Q: The target is a DUF1257 domain-containing protein from an unclassified Synechococcus, possibly just one domain of it: MSHLSILPTALDDPERLQVVLQEQGYKVTRRTILFTLGSGHIPVEVLASKGSIRFGWRQLPGQQCLDLVTDLGHDAAHPFYQQLLSQIIRRYALHQAMTSIPGLQDQGYTVEAPQDFAVSR

The starting minibinder is: MYVKLIFNFDGVEVPIIISPKDEKKDFTLDILIKLFEIARKFSKKYKASATLSEYDRKNGKLEVRVEIDKDGKTVTITINGKTIKYELN

The two are predicted to dock like this:
């Protein structure tokens, strides 16, 4: 049984998304196909896998933001998957903040993110 | 002085600490405005509330606190215990 789910996201940088996913322990493949058990084969810019979990992100022509694509044997709204996705989003936002501030490092400031937030799941 | 920027994602706080490398260097108004705009942009994009707090490095006293709601429109500024609320576009 296969349930294809496609949801818009605010994520627009596949490179940042890859770094964040790898930090979370996902195997990341770029520009590949998310295969479903049904008839759908979805081209994705980013495919993340970890155990039985697979998350894809697709960018349609002319679209700046990525769509989240999943082939869940479970409901995509299941709290377990929502917690994993929420963690990915928070880490993406942190990475973007840390890289948006580097002009401050060049101007003589340090920018630190305490590691204890990194284990909050 | 150092600045603590906290994003709150539905109760999960993500802190970032920004401080000058040189003890004698302070934050300019231009830098504080840039940090505020970054915090506001992120609140809108990620639907997360943000707090930007400026502390005295020597005694840890909170000098200024700026709170941004998760739509990036309601900003609350607290200086010396006095609070002012703004609605932005």
């Amino acid at each position: 049984m296969s349930h294809l789910s496609i949801l818009p996201t605010a994520l627009d940088d596949p490179e940042r998304l890859q770094v964040v996913l790898q930090e979370q322990g996902y195997k990341v493949t770029r520009r590949t196909i998310l295969f479903t058990l049904g008839s759908g084969h979805i081209p994705v810019e980013v495919l993340a896998s970890k155990g039985s979990i697979r998350f894809g992100w697709r960018q349609l022509p002319g679209q700046q933001c990525l769509d989240l694509v999943t082939d869940l044997g479970h409901d995509a709204a299941h709290p377990f998957y929502q917690q994993l996705l929420s963690q990915i989003i928070r880490r993406y936002a942190l990475h973007q903040a840390m890289t948006s501030i580097p002009g401050l490092q060049d101007q003589g400031y340090t920018v630190e993110a305490p590691q204890d937030f990194a284990v909050s799941r | 002085m150092y600045v603590k920027l906290i994003f709150n994602f539905d109760g999960v706080e993500v802190p970032i600490i920004i401080s000058p490398k040189d003890e004698k260097k302070d934050f300019t108004l231009d830098i504080l405005i840039k940090l505020f705009e970054i915090a506001r942009k992120f609140s809108k994009k990620y639907k997360a509330s943000a707090t930007l707090s400026e502390y005295d490095r020597k005694n840890g006293k909170l000098e200024v606190r700026v709170e941004i709601d998760k739509d990036g429109k309601t900003v609350t500024i607290t200086i010396n215990g006095k609070t002012i609320k703004y609605e932005l576009n």

Where do they meet?

A: The binder's second strand pairs with the target's strand through backbone hydrogen bonds to T110 and E112. Its first two strands and first helix also cover a helical stretch of the target, including R90, A93, L94, Q96 and A97, while a binder loop folds against target Y109. Every structure and outcome here is a computed estimate, presumably reasonable, and none is a measurement.

Q: What does V to E at position 14, in the binder's second strand, do?

A: The design ranks better and becomes the current lead. Valine rests against target L94, whereas glutamate lies along target R90 and forms salt bridges with R90 and R91. Placing a negative charge beside these arginines is the likely benefit. Elsewhere, binder F7, K25 and L35 pick up contacts with target A97, G108 and I101, respectively.

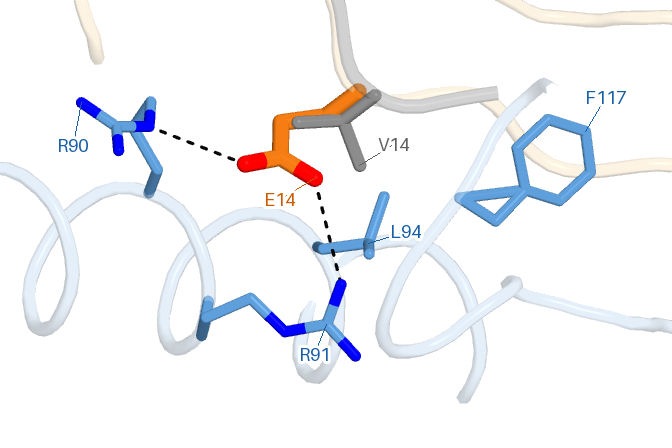
V to E at position 14 near target R90, R91 and L94, with the old side chain gray, the new one orange and target residues blue. Here and below, any dashes link polar atoms that lie close in one sampled model; a bond that most other predictions lack is treated as absent in the text.

Q: And E to P at that same position?

A: It ranks worse, so E14 stays. The prediction settles on no reliable arrangement for the complex. Proline cannot form glutamate's salt bridges, and it lacks the backbone NH that strands use for pairing, so either loss could contribute.

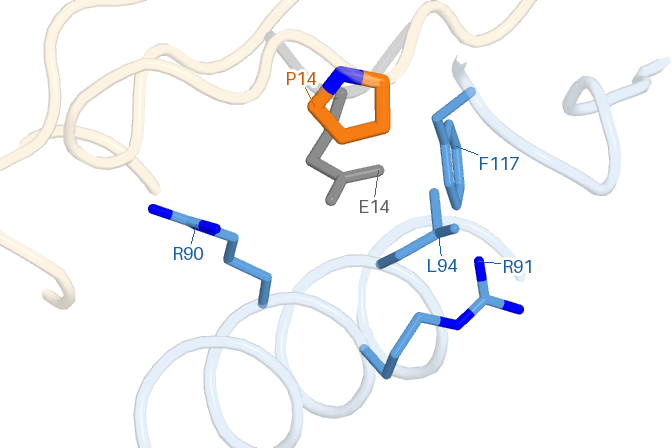
E to P at position 14, with target R90, R91 and L94.

Q: How about I to V at position 17, farther along that strand?

A: The ranking is about the same, and the current lead keeps isoleucine. Either residue hydrogen bonds to target E112 from backbone to backbone, a link that a slightly shorter side chain can preserve. Binder F7 loses touch with target A97 at no evident cost.

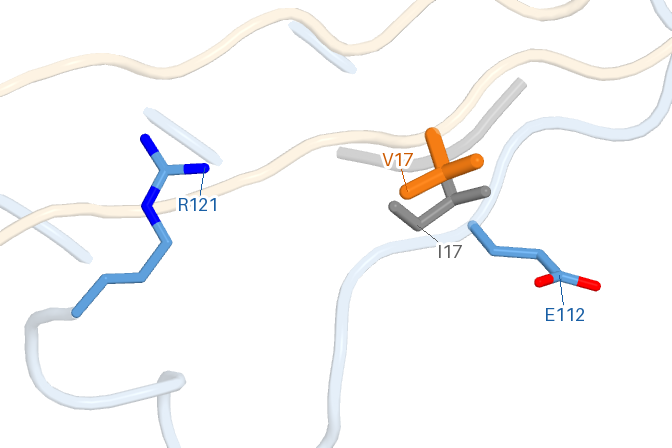
I to V at position 17, beside target E112 and R121.

Q: What happens with Y to F at position 46, in the binder's first helix?

A: This design ranks level with the current lead and is not carried forward. Removing the hydroxyl removes a hydrogen bond to target Q96, but the ring still sits against target Y92 and A93. That suggests the hydrogen bond is dispensable while the packing remains.

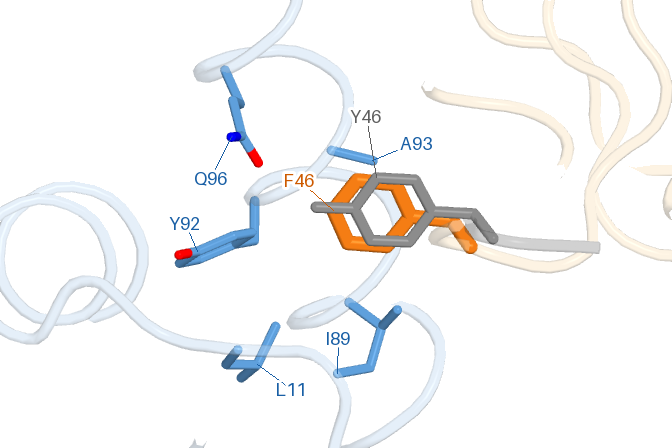
Y to F at position 46, among target Y92, A93 and Q96.

Q: In the same helix, what about I to Y at position 31?

A: There is no clear change in rank, so I31 remains. Isoleucine touches target L104 and Y109. Tyrosine keeps Y109 but trades L104 for P102, which it both leans on and hydrogen bonds to through the target backbone. Binder I16 and K34 gain contacts, while binder K25 loses its hold on target Q107, G108 and Y109. The gains and losses may cancel.

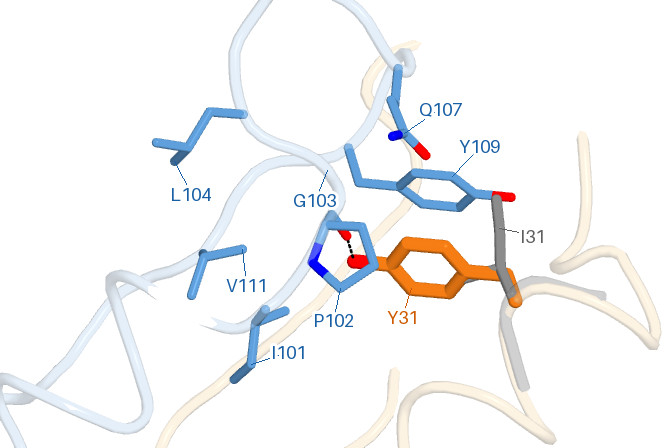
I to Y at position 31, with target P102, L104 and Y109.

Q: And I to K at position 33, also in that helix?

A: It ranks neither better nor worse, and the current lead stands. Neither side chain makes a consistent contact with the target, which probably explains why swapping a hydrocarbon for a charge matters so little here.

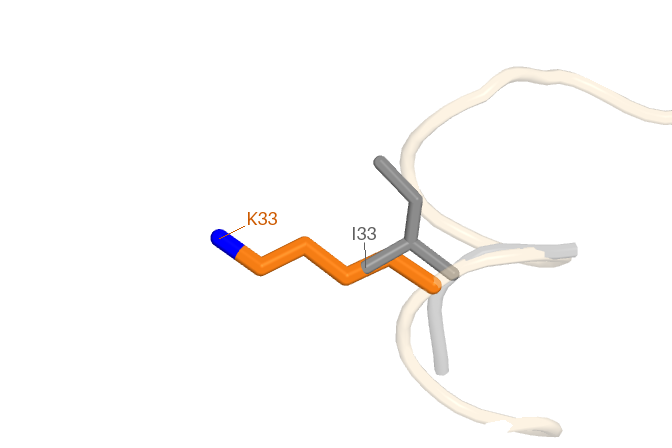
I to K at position 33, with no target residue near enough to be drawn.

Q: What comes of pairing I to K at position 17 with Y to R at position 46?

A: The pair is predicted to destabilize the complex greatly and is dropped. In the current lead, binder I17 pairs with target E112 and binder Y46 lies against target Y92 and A93. The variant has no dependable placement to compare. Long, charged side chains may suit these spots poorly, but neither mutation can be blamed separately.

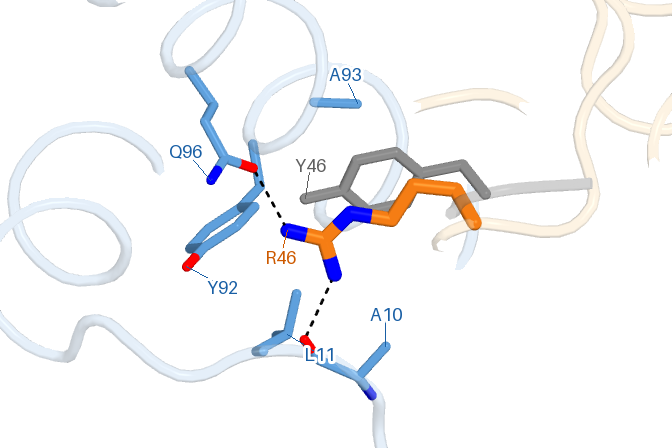
Y to R at position 46, with target Y92, A93 and Q96.

Q: How does F to R at position 9, in the binder's first strand, fare?

A: It ranks far worse, so F9 is retained. The phenylalanine ring lies against target R90 and A93, and with arginine the binder's position becomes uncertain. A plausible reading is that the mutation removes a flat nonpolar surface while putting a positive charge next to the target's own R90.

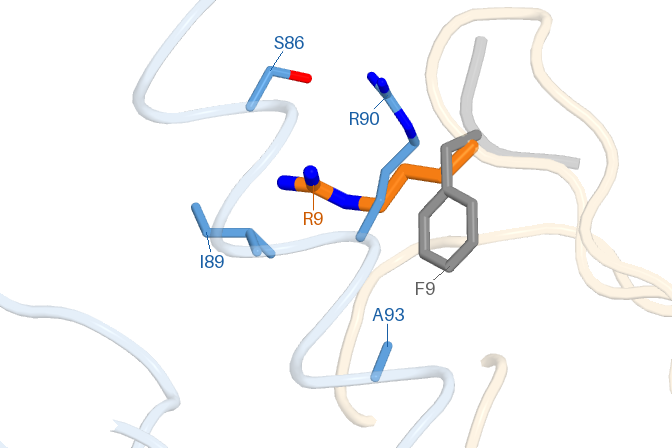
F to R at position 9, near target I89, R90 and A93.

Q: Suppose I to V at position 17 comes together with I to V at position 31?

A: The rank hardly moves, and neither mutation is kept. Binder V17 preserves the backbone bond to target E112 and touches F117, while binder V31 still reaches target L104 and Y109. Binder P15 and K25 slip away from target P114 and G108, respectively. Both mutated positions seem to tolerate a smaller branched side chain.

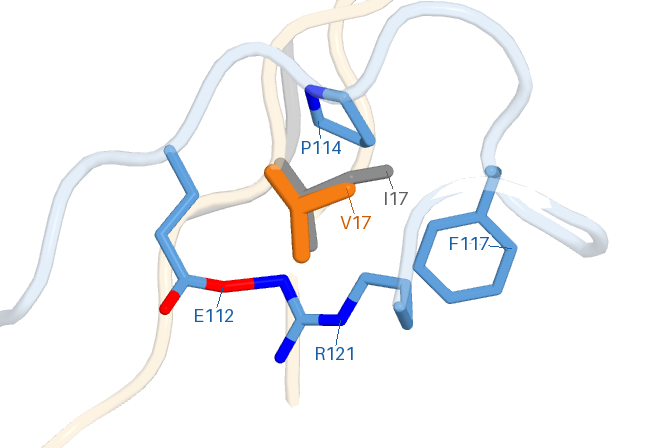
I to V at position 17, with target E112, P114 and F117.

Q: What about K to Q at position 45, in the first helix?

A: It ties roughly with the current lead, which keeps lysine. A hydrogen bond to target Q96 gives way to one with the backbone of target A10. One polar contact appears to substitute for another, so the positive charge seems unnecessary in this design.

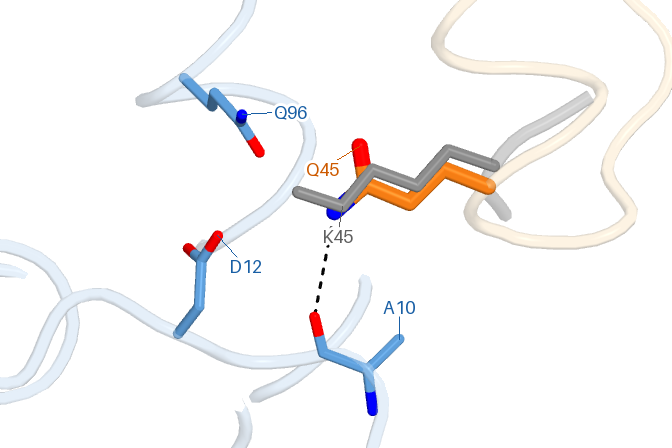
K to Q at position 45, beside target A10, D12 and Q96.

Q: And T to N at position 28, in the loop before that helix?

A: The design ranks about the same and is set aside. Threonine and asparagine both merely graze target Y109, so there is probably little to gain or lose by exchanging these small polar residues.

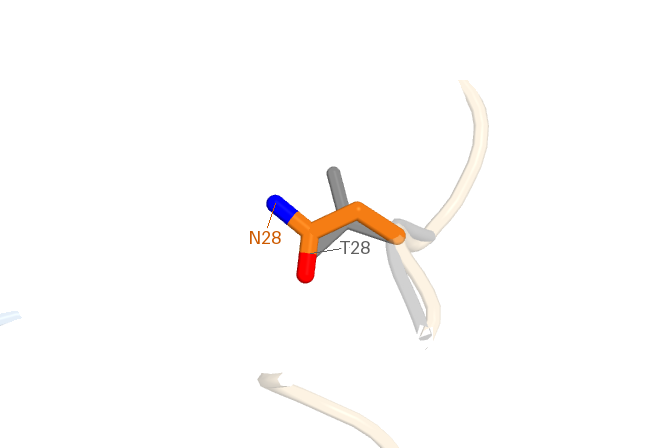
T to N at position 28, with no target residue within drawing distance.

Q: Back in the second strand, what does S to T at position 19 do?

A: This mutation is predicted to stabilize the complex, and it joins E14 in the current lead. Both residues make the same backbone hydrogen bonds with target T110, so the contacts do not explain the gain. Threonine generally favors strand conformations more than serine does, which might help hold the pairing edge in shape.

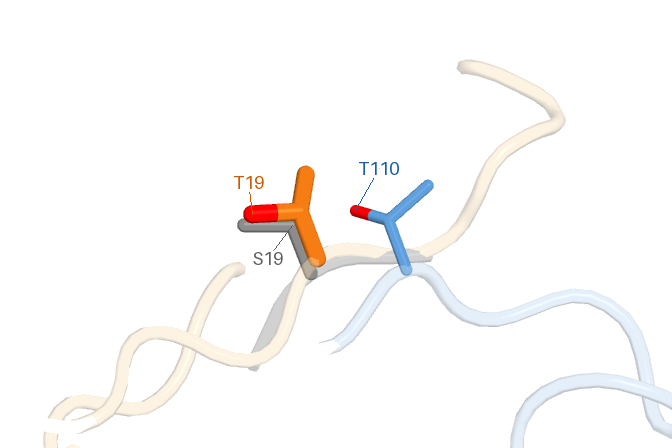
S to T at position 19, next to target T110.

Q: What about I to V at position 38 plus F to I at position 42, both in the first helix?

A: Together they rank far better, and both are carried forward. Binder I38 touches target I101, whereas V38 meets A97, S100 and I101. At binder position 42, isoleucine keeps phenylalanine's contacts with target Q96 and A97 but gives up S100. Binder K45 also regains a salt bridge with target D12 that the starting design has. Smaller side chains may let the helices nest more closely, although the share of each mutation is unknown.

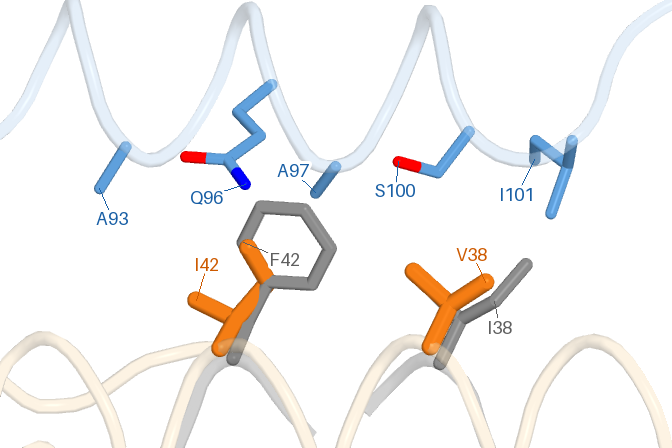
I to V at position 38 and F to I at position 42, with target Q96, A97, S100 and I101.

Q: How does the design do with I to D at position 16, in the second strand, and Y to I at position 46?

A: It ranks far worse, leaving the current lead in place. Binder I16 ordinarily lies against target L94 and M98, and binder Y46 against target Y92, A93 and Q96. No trustworthy arrangement emerges for the variant. Burying aspartate against leucine and methionine is likely costly, and losing the ring at 46 could also hurt, but the effects cannot be separated.

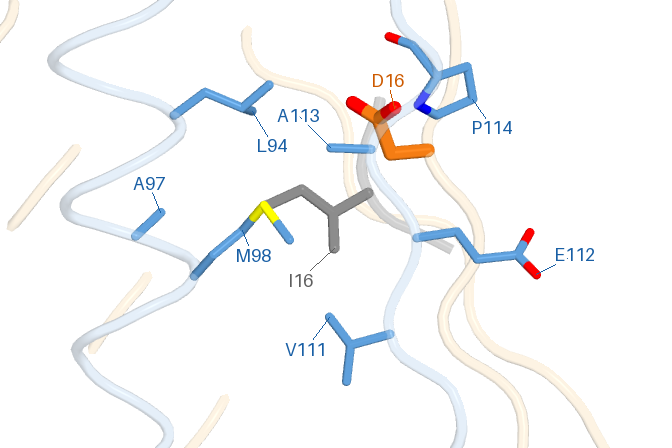
I to D at position 16, overlaid on the earlier design's pose, with target L94, M98 and V111.

Q: What follows from K to L at position 4, P to V at position 15 and Y to F at position 46?

A: The combination ranks better and becomes the current lead. In the first strand, binder K4 has no lasting target contact, but L4 reaches target F117. In the second, V15 also meets F117, where proline touches target P114. Binder F46 keeps target Y92 and A93, loses Q96 and adds I89. Elsewhere, binder E13 forms a salt bridge with target R121, binder I17 meets target P114, and binder I31 leaves target L104.

Since Y to F alone is neutral in an earlier design, nonpolar packing around target F117 is an attractive explanation. Still, no mutation is isolated in this background.

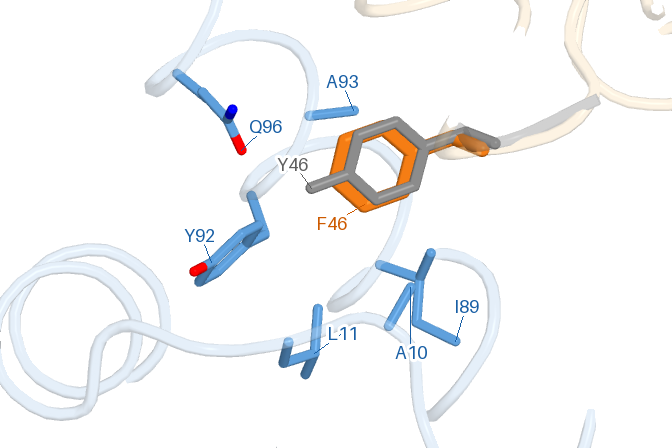
Y to F at position 46, with target I89, Y92, A93 and Q96.

Q: And Y to R at position 55, in the third strand?

A: The ranking is essentially unchanged, so tyrosine stays. Either residue lies against target R121 and hydrogen bonds to its backbone. Both have a long reach and a hydrogen bond donor at the tip, which may let them do the same job.

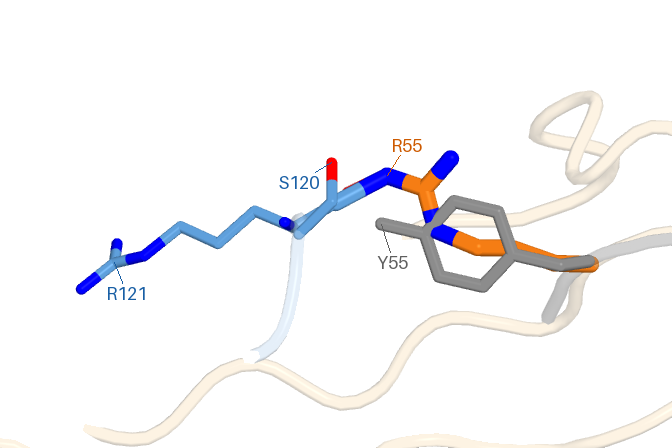
Y to R at position 55, beside target S120 and R121.

Q: Which design comes out best overall?

A: The current lead, which ranks far better than the start and has a confidently predicted interface: MYVLLIFNFDGVEEVIIITPKDEKKDFTLDILIKLFEVARKISKKFKASATLSEYDRKNGKLEVRVEIDKDGKTVTITINGKTIKYELN

It carries K to L at position 4, V to E at 14, P to V at 15, S to T at 19, I to V at 38, F to I at 42 and Y to F at 46.

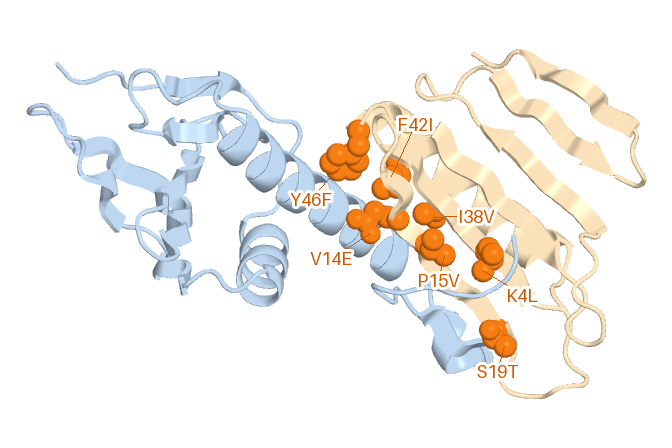
The whole final complex, with the target pale blue, the binder pale orange and side chains that differ from the start as orange spheres.

Q: So what does this target want from a binder?

A: The predictions favor a strand that pairs with target T110 and E112, using threonine at binder position 19 and isoleucine or valine at 17. They favor glutamate at 14, facing target R90 and R91, amid nonpolar packing: binder F9 on target R90 and A93, binder I16 on target L94 and M98, and binder L4 and V15 around target F117. The binder's loop from K21 to F27 holds target Y109.

Along the binder's helix, the preferred pattern is compact branched side chains at 38 and 42 together, and an aromatic ring at 46, with no hydroxyl required. Positions 28, 31, 33, 45 and 55 tolerate the substitutions tried. The predictions argue against proline at 14 and arginine at 9. They also caution against charges at 16, 17 and 46, or losing the ring at 46, though that evidence comes only from paired mutations.